# A Nanobody Against a Winged Helix Regulator

A serine at the end of a helix sits amid hydrophobic side chains and polar loops, offering a binder both a surface to lean on and a backbone to hydrogen-bond with. It belongs to our target, a winged helix family transcriptional regulator from Flavobacteriaceae.

Target sequence: MSNNNIYSNEVVFCNLKVDINKKKFFVDSKEVKLPKKEFKIIKLLISNPEKVFERKEIFDVVWGNDVIVGERTLDVHIRKLRKKIGGDYIRTIKGVGYALV

Starting nanobody: QVQLQESGGGLVQAGGSLRLSCAASGRLINVITYGWFRKAPGKEREFVAAINILLERTYYADSVKGRFAFSRDNAKNTVYLQMNSLKPEDTAVYYCVAGHPNLILGLSGTPDLYWGQGTQVTVSS

The two are predicted to dock like this:
């Protein structure tokens, strides 16, 4: 049986996959558990691969209603996310933001 | 292929409510945004509302803000448009669309955008 039945929504980029309905993330078909903010970041990046998301945009989408967040909070979350997804999927665009490539 | 089935259209008096449904089936890979467009006689097709189901964000045309609301049933791959405080100018054929968010919000028609058959909404005075 496959997870591709008519009730499954998937976002796929290379060997990364998000099951939208189950809110699960996979690398190489193996589930990877992500904390809430890391999951929000990868969802944003995979929503438009190769797009450079500016730091402000990432903050607004991921932390929008949180009252106080330091500028380095994003960089810490990106570092943690990189460790979990492997490869060089997340590119830093110095002075601008991040992209999934 | 993705198939979209609309339902819930009909005739309603001004001030009334209708709830449109759009059920999606097929291979739902990289189908991130669902939306509604409407076409009234003598007018160009116009964007009404959209929901990005990956990012859980909703978007509304100014003419419908505060009156229309999106919701979704993940178990049925169905999105809903609740239309309240309906006006005669809301009379149109409403089309469900689905695809990548940049394509829907860009309103430019693309080969990867899927369309339903349309459902008539008629608001009498």
């Amino acid at each position: 049986m496959s997870n591709n039945n008519i009730y499954s929504n998937e976002v796929v980029f290379c060997n990364l996959k998000v099951d939208i309905n189950k809110k699960k993330f996979f690398v190489d078909s193996k589930e990877v558990k992500l904390p809430k903010k890391e999951f929000k970041i990868i969802k944003l990046l995979i929503s438009n691969p190769e797009k450079v998301f500016e730091r402000k945009e990432i903050f607004d989408v991921v932390w929008g209603n949180d009252v106080i967040v330091g500028e380095r909070t994003l960089d810490v979350h990106i570092r943690k996310l990189r460790k979990k997804i492997g490869g060089d999927y997340i590119r830093t665009i110095k002075g601008v933001g991040y992209a999934l490539v | 292929q993705v198939q979209l089935q609309e339902s819930g259209g009909g005739l309603v008096q001004a001030g009334g409510s209708l709830r449109l449904s759009c059920a999606a089936s097929g291979r739902l890979i990289n189908v991130i945004t669902y939306g509604w467009f409407r076409k009234a006689p003598g007018k160009e097709r116009e964007f009404v509302a959209a929901i990005n189901i990956l990012l859980e964000r909703t978007y509304y045309a100014d003419s419908v803000k505060g009156r229309f609301a999106f919701s979704r049933d993940n178990a049925k791959n169905t999105v809903y448009l609740q239309m309240n405080s309906l006006k005669p100018e809301d009379t149109a054929v409403y089309y469900c669309v689905a695809g990548h968010p940049n394509l829907i919000l860009g309103l430019s028609g693309t080969p990867d955008l899927y369309w339903g058959q349309g459902t008539q909404v008629t608001v009498s005075s």

All structures and binding outcomes here are computed, with no affinity measurements behind them. Numbering runs sequentially along each chain, without an antibody scheme. Every swap is in the nanobody, and each trial is compared with the parent sequence, the best design so far.

## The CDR3 and CDR1 loops

Problem: What does I104D do in CDR3, where the isoleucine has no lasting contact with the target?

Solution: Predicted affinity increases, and the swap enters the parent sequence. The aspartate also stays clear of the target, so contacts do not explain the gain. An exposed position may simply suit a charged side chain.

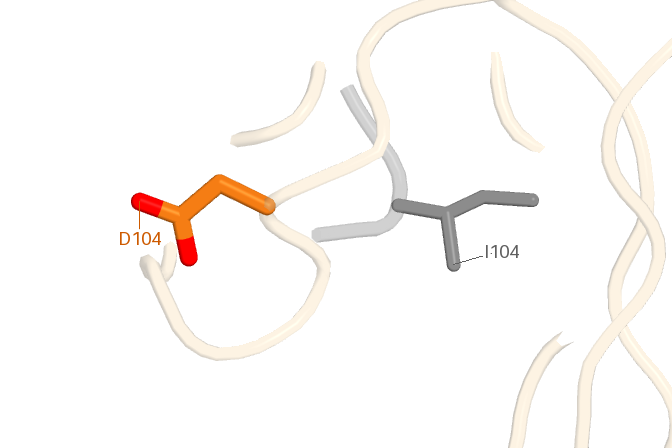
I104D, with the old side chain gray and the new one orange; target residues, blue in these close-ups, are too distant to appear. These views use one predicted model apiece and draw its polar contacts as dashes; only those that persist from model to model count as bonds in the text.

Problem: CDR1's I29 rests against target V12. How does I29V fare?

Solution: It is predicted to be neutral and is not kept. Valine still reaches V12, so the extra carbon of isoleucine seems dispensable.

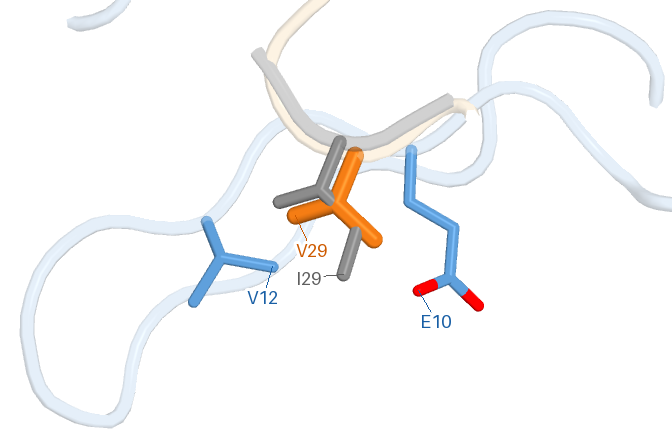
I29V beside target E10 and V12.

Problem: V31 hydrogen-bonds through its backbone to target N9. What follows from V31I?

Solution: Predicted binding is about the same, and the parent stays. The bond persists, as one might expect of a backbone interaction, while the binder's I29 now also touches target E10.

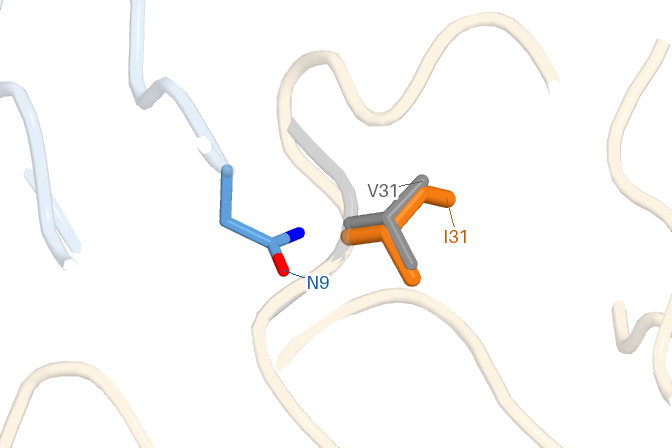
V31I beside target N9.

## The helix face and its neighboring loop

Problem: CDR2's L55 lies along target helix residues K43, L44 and S47. What happens with L55F?

Solution: Predicted affinity is lower, so leucine stays. The ring keeps K43 and L44 but trades S47 for target V61, and the binder's L54 gains a backbone hydrogen bond to K43. Leucine's shape probably fits this surface better despite those additions.

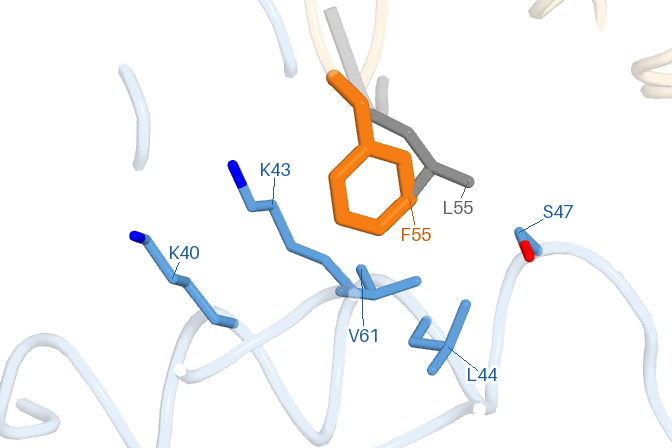
L55F among target K40, K43, L44, S47 and V61.

Problem: I32 touches target S47, Y34 hydrogen-bonds to target N9, and L55 covers the helix. What does I32V+Y34R+L55N do?

Solution: Predicted binding is far weaker, and the set is dropped. No reliable pose emerges. Losing hydrophobic surface and the tyrosine's bond could both matter, but the swaps cannot be separated.

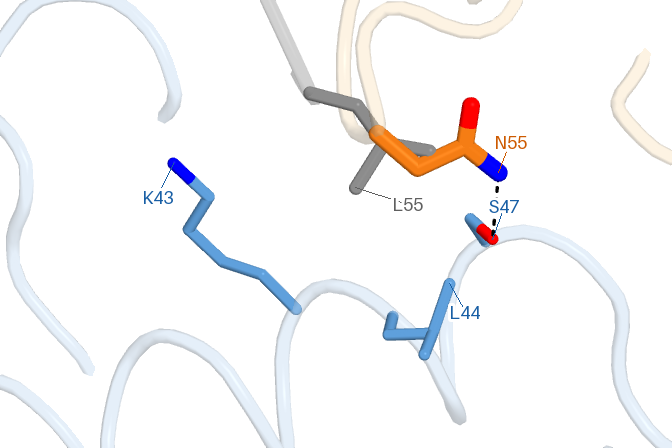
L55N near target K43, L44 and S47.

Problem: L28 leans on target N9 and forms a backbone hydrogen bond with target E10. With I32 and Y34 placed as before, how does L28Q+I32S+Y34D fare?

Solution: It is predicted to be severely damaging and is discarded. The binding mode becomes uncertain, perhaps because these polar replacements strip away much of CDR1's nonpolar surface.

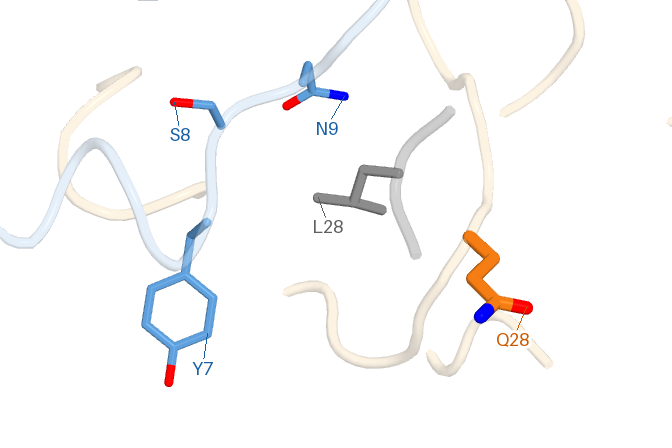
L28Q laid onto the parent's pose, near target Y7, S8 and N9.

Problem: V31 bonds to target N9, R57 grazes target V61, and P101 sits against target S47. What comes of V31I+R57M+P101V?

Solution: The set is predicted to be beneficial and joins the parent sequence. V101 touches both S47 and target P49, I31 only brushes target N9, E10 and I20, and M57 has no regular partner. L28 loses its backbone bond to E10. Valine's added hydrophobic contact is a plausible cause, though no trial isolates it.

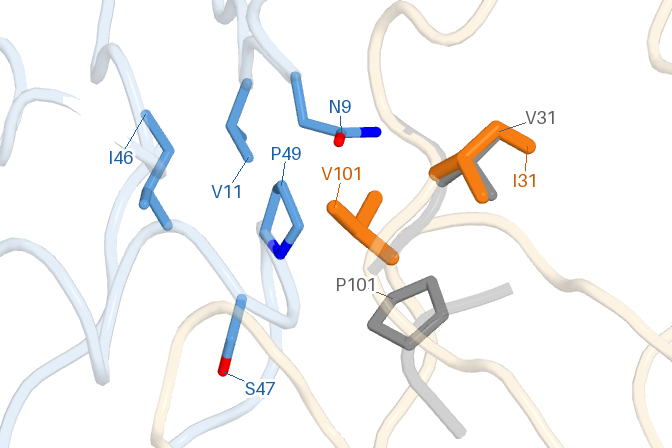
P101V and V31I with target N9, V11, I46, S47 and P49.

Problem: Y34 bonds to target N9, L55 meets target K43 and L44, and D104 is free of the target. What does Y34A+L55F+D104T bring?

Solution: Predicted affinity decreases sharply, and the parent stands. A34 and T104 make no stable contacts, while F55 again reaches V61. Backbone bonds form from L28 to target E10 and from L54 to K43, but I53 leaves N9 and V101 leaves target S47 and P49. L55F is unfavorable alone, and removing the tyrosine may compound it.

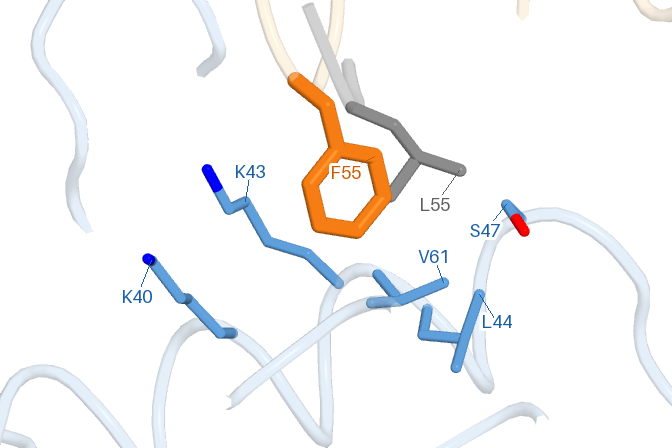
L55F with target K40, K43, L44, S47 and V61.

## The strand edge and hydrophobic patch

Problem: N30 hydrogen-bonds to the backbone of target E10 and V12, L54 nestles among target V11, V18, I20, K43 and S47, and L103 has no fixed partner. How does N30Y+L54P+L103Y fare?

Solution: The combination is predicted to be strongly deleterious and is rejected. The nanobody cannot be placed with confidence. Tyrosine may disrupt the bonding at position 30, and proline may distort CDR2 while covering less of the patch.

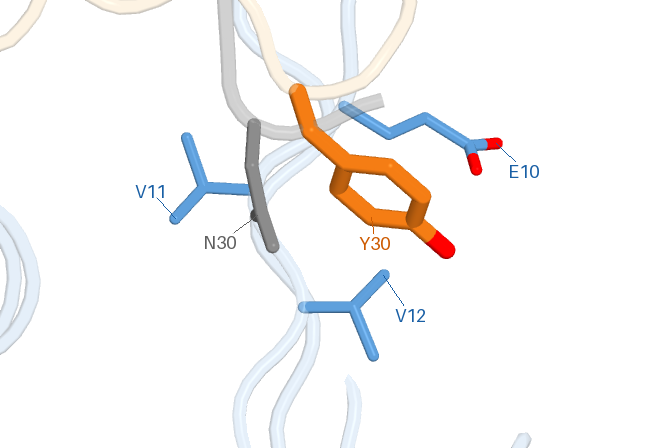
N30Y laid onto the parent's pose, beside target E10, V11 and V12.

Problem: I29 touches target V12, N102 shares a backbone hydrogen bond with target S47, and S108 makes no sustained contact. What about I29V+N102G+S108N?

Solution: Predicted binding is stronger, and all three swaps carry forward. V29 and G102 preserve the old contacts, N108 adds none, and V101 loses touch with S47. The contacts leave the gain unexplained. Since I29V is neutral alone, the CDR3 swaps may be responsible, perhaps through glycine's backbone freedom.

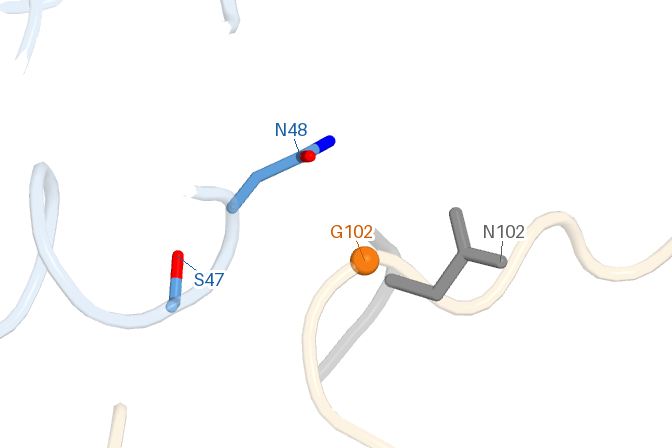
N102G beside target S47 and N48.

## The outer stretch of CDR3

Problem: L103 does not consistently meet the target. What does L103R change?

Solution: It is predicted to be tolerated, without a gain, and is left out. Arginine finds no partner either, which probably makes its charge unimportant.

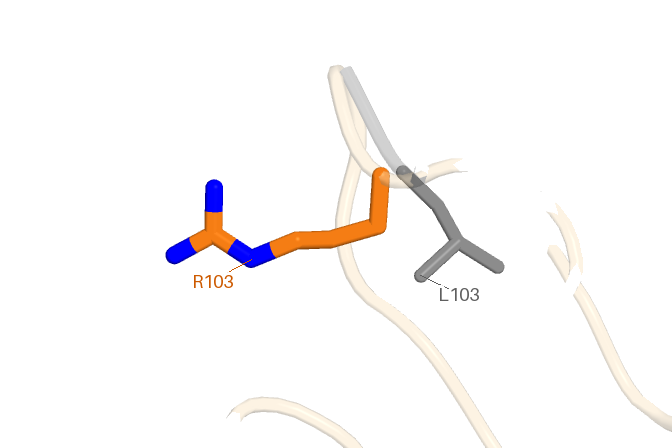
L103R, with no target residue near enough to draw.

Problem: L107 likewise lacks a lasting target contact. How does L107P fare?

Solution: Predicted affinity is essentially unchanged, so the parent remains. Proline also sits outside the interface, where the loop apparently accommodates its rigidity.

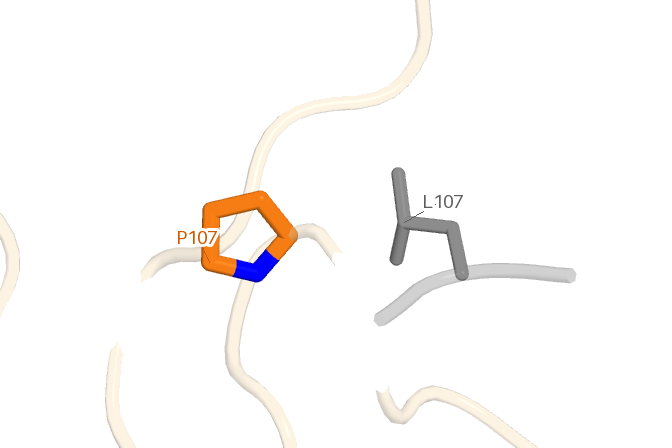
L107P, with the parent laid onto the new pose and no target residue in range.

## Where the three loops meet the target

Problem: L28 leans on target N9, I31 brushes target N9 and I20, and G102 bonds to the backbone of target S47. What follows from L28P+I31D+G102S?

Solution: Predicted affinity is much lower, and the swaps are dropped. The pose shifts, P28 and D31 disengage, and S102 merely grazes target N48. N30 gains contact with target V11 but loses its bond to E10, while Y34 and I53 both let go of N9. Altered loop conformations may explain such widespread losses.

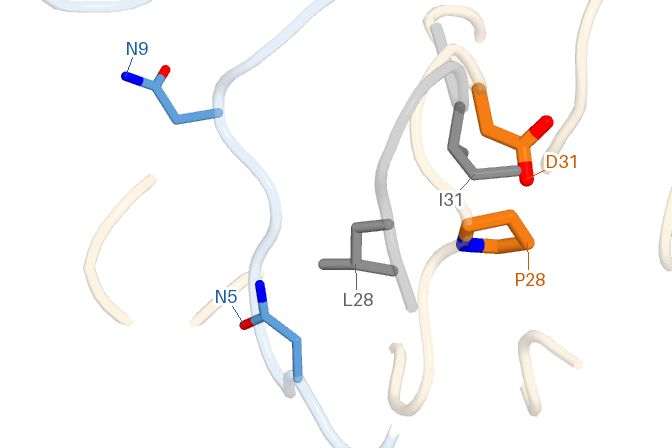
L28P and I31D near target N5 and N9.

Problem: L55 spans target K43, L44 and S47. What is the effect of L55K?

Solution: This single swap is predicted to be highly damaging and is not adopted. Lysine retains only L44, and the binder's E56 switches its salt bridge from target K23 to K43. A positive charge beside K43 is probably a poor substitute for leucine's close hydrophobic fit.

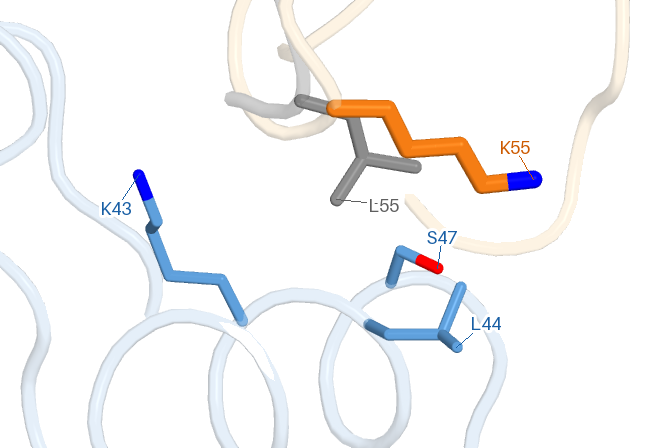
L55K beside target K43, L44 and S47.

Problem: I32 touches target S47, L54 sits against target V11, I20, K43 and S47, and V101 meets target V11 and P49. What does I32V+L54K+V101L do?

Solution: Predicted binding is much weaker, so the parent holds. No dependable pose is found. Putting lysine into a hydrophobic patch is a likely liability, though the other swaps may contribute.

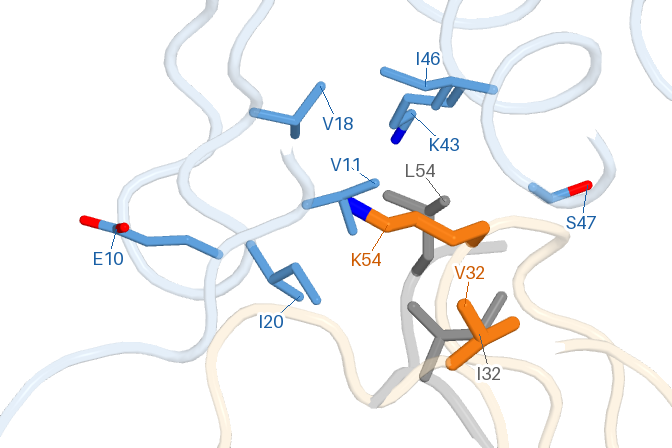
L54K and I32V laid onto the parent's pose, with target E10, V11, V18, I20, K43, I46 and S47.

Problem: L54 and L55 cover the patch and helix, while E56 forms a salt bridge with target K23. How does L54W+L55I+E56D fare?

Solution: Predicted affinity falls steeply, and the set is rejected. The modelled complex is unreliable. Each swap keeps its broad chemical class, which suggests that size, branching or reach matters too.

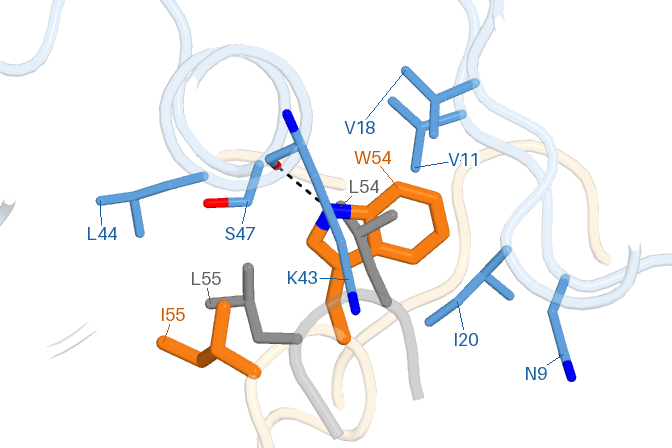
L54W and L55I with target N9, V11, V18, I20, K43, L44 and S47.

Problem: G26 has no regular target partner, I32 touches target S47, and V101 meets target V11 and P49. What comes of G26H+I32K+V101Y?

Solution: The set is predicted to be severely deleterious and is discarded. No convincing pose results. A charge at 32 and a large ring at 101 may crowd the region around S47, though neither is tested alone.

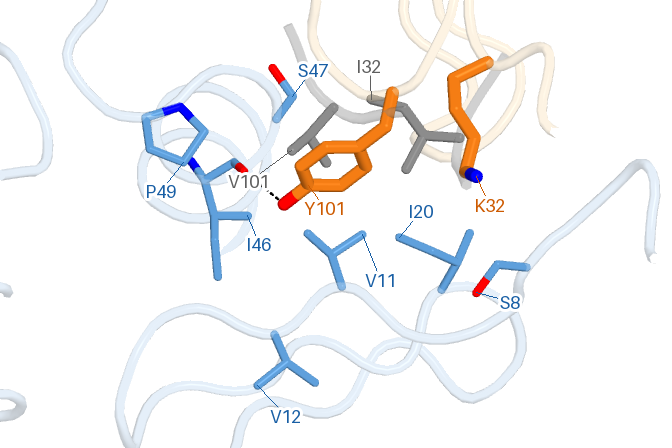
V101Y and I32K with target S8, V11, V12, I20, I46, S47 and P49.

## The whole interface

The best design carries I29V+V31I+R57M+P101V+N102G+I104D+S108N. It has a confidently modelled interface, and its predicted binding is far stronger than that of the starting nanobody.

Final sequence: QVQLQESGGGLVQAGGSLRLSCAASGRLVNIITYGWFRKAPGKEREFVAAINILLEMTYYADSVKGRFAFSRDNAKNTVYLQMNSLKPEDTAVYYCVAGHVGLDLGLNGTPDLYWGQGTQVTVSS

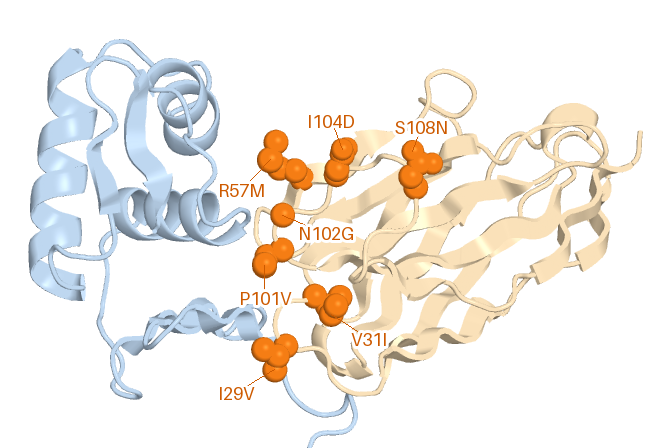
The final complex, with the target pale blue, the binder pale orange and the changed side chains as orange spheres.

The predictions favor a hydrophobic center, with binder L54 against target V11 and I20 and L55 along target K43, L44 and S47. The evidence is most direct at 55, where both phenylalanine and lysine lower predicted affinity. Compact aliphatic residues surround this center: V29 on target V12, I32 on S47, L28 and I53 on N9, and V101 on V11 and P49.

The favored design also keeps its polar links. Binder N30 bonds to the backbone of target E10 and V12, Y34 to N9, R72 and N74 to N21, and G102 to the backbone of S47, while E56 pairs with K23. Outside the interface, aspartate is favored at 104, and positions 103 and 107 tolerate the swaps tried.

The predictions argue against charge or aromatic bulk at 55. More tentatively, because those swaps come in combinations, they also disfavor replacing I32, Y34 or L54, putting proline or polar residues at 28, and enlarging V101.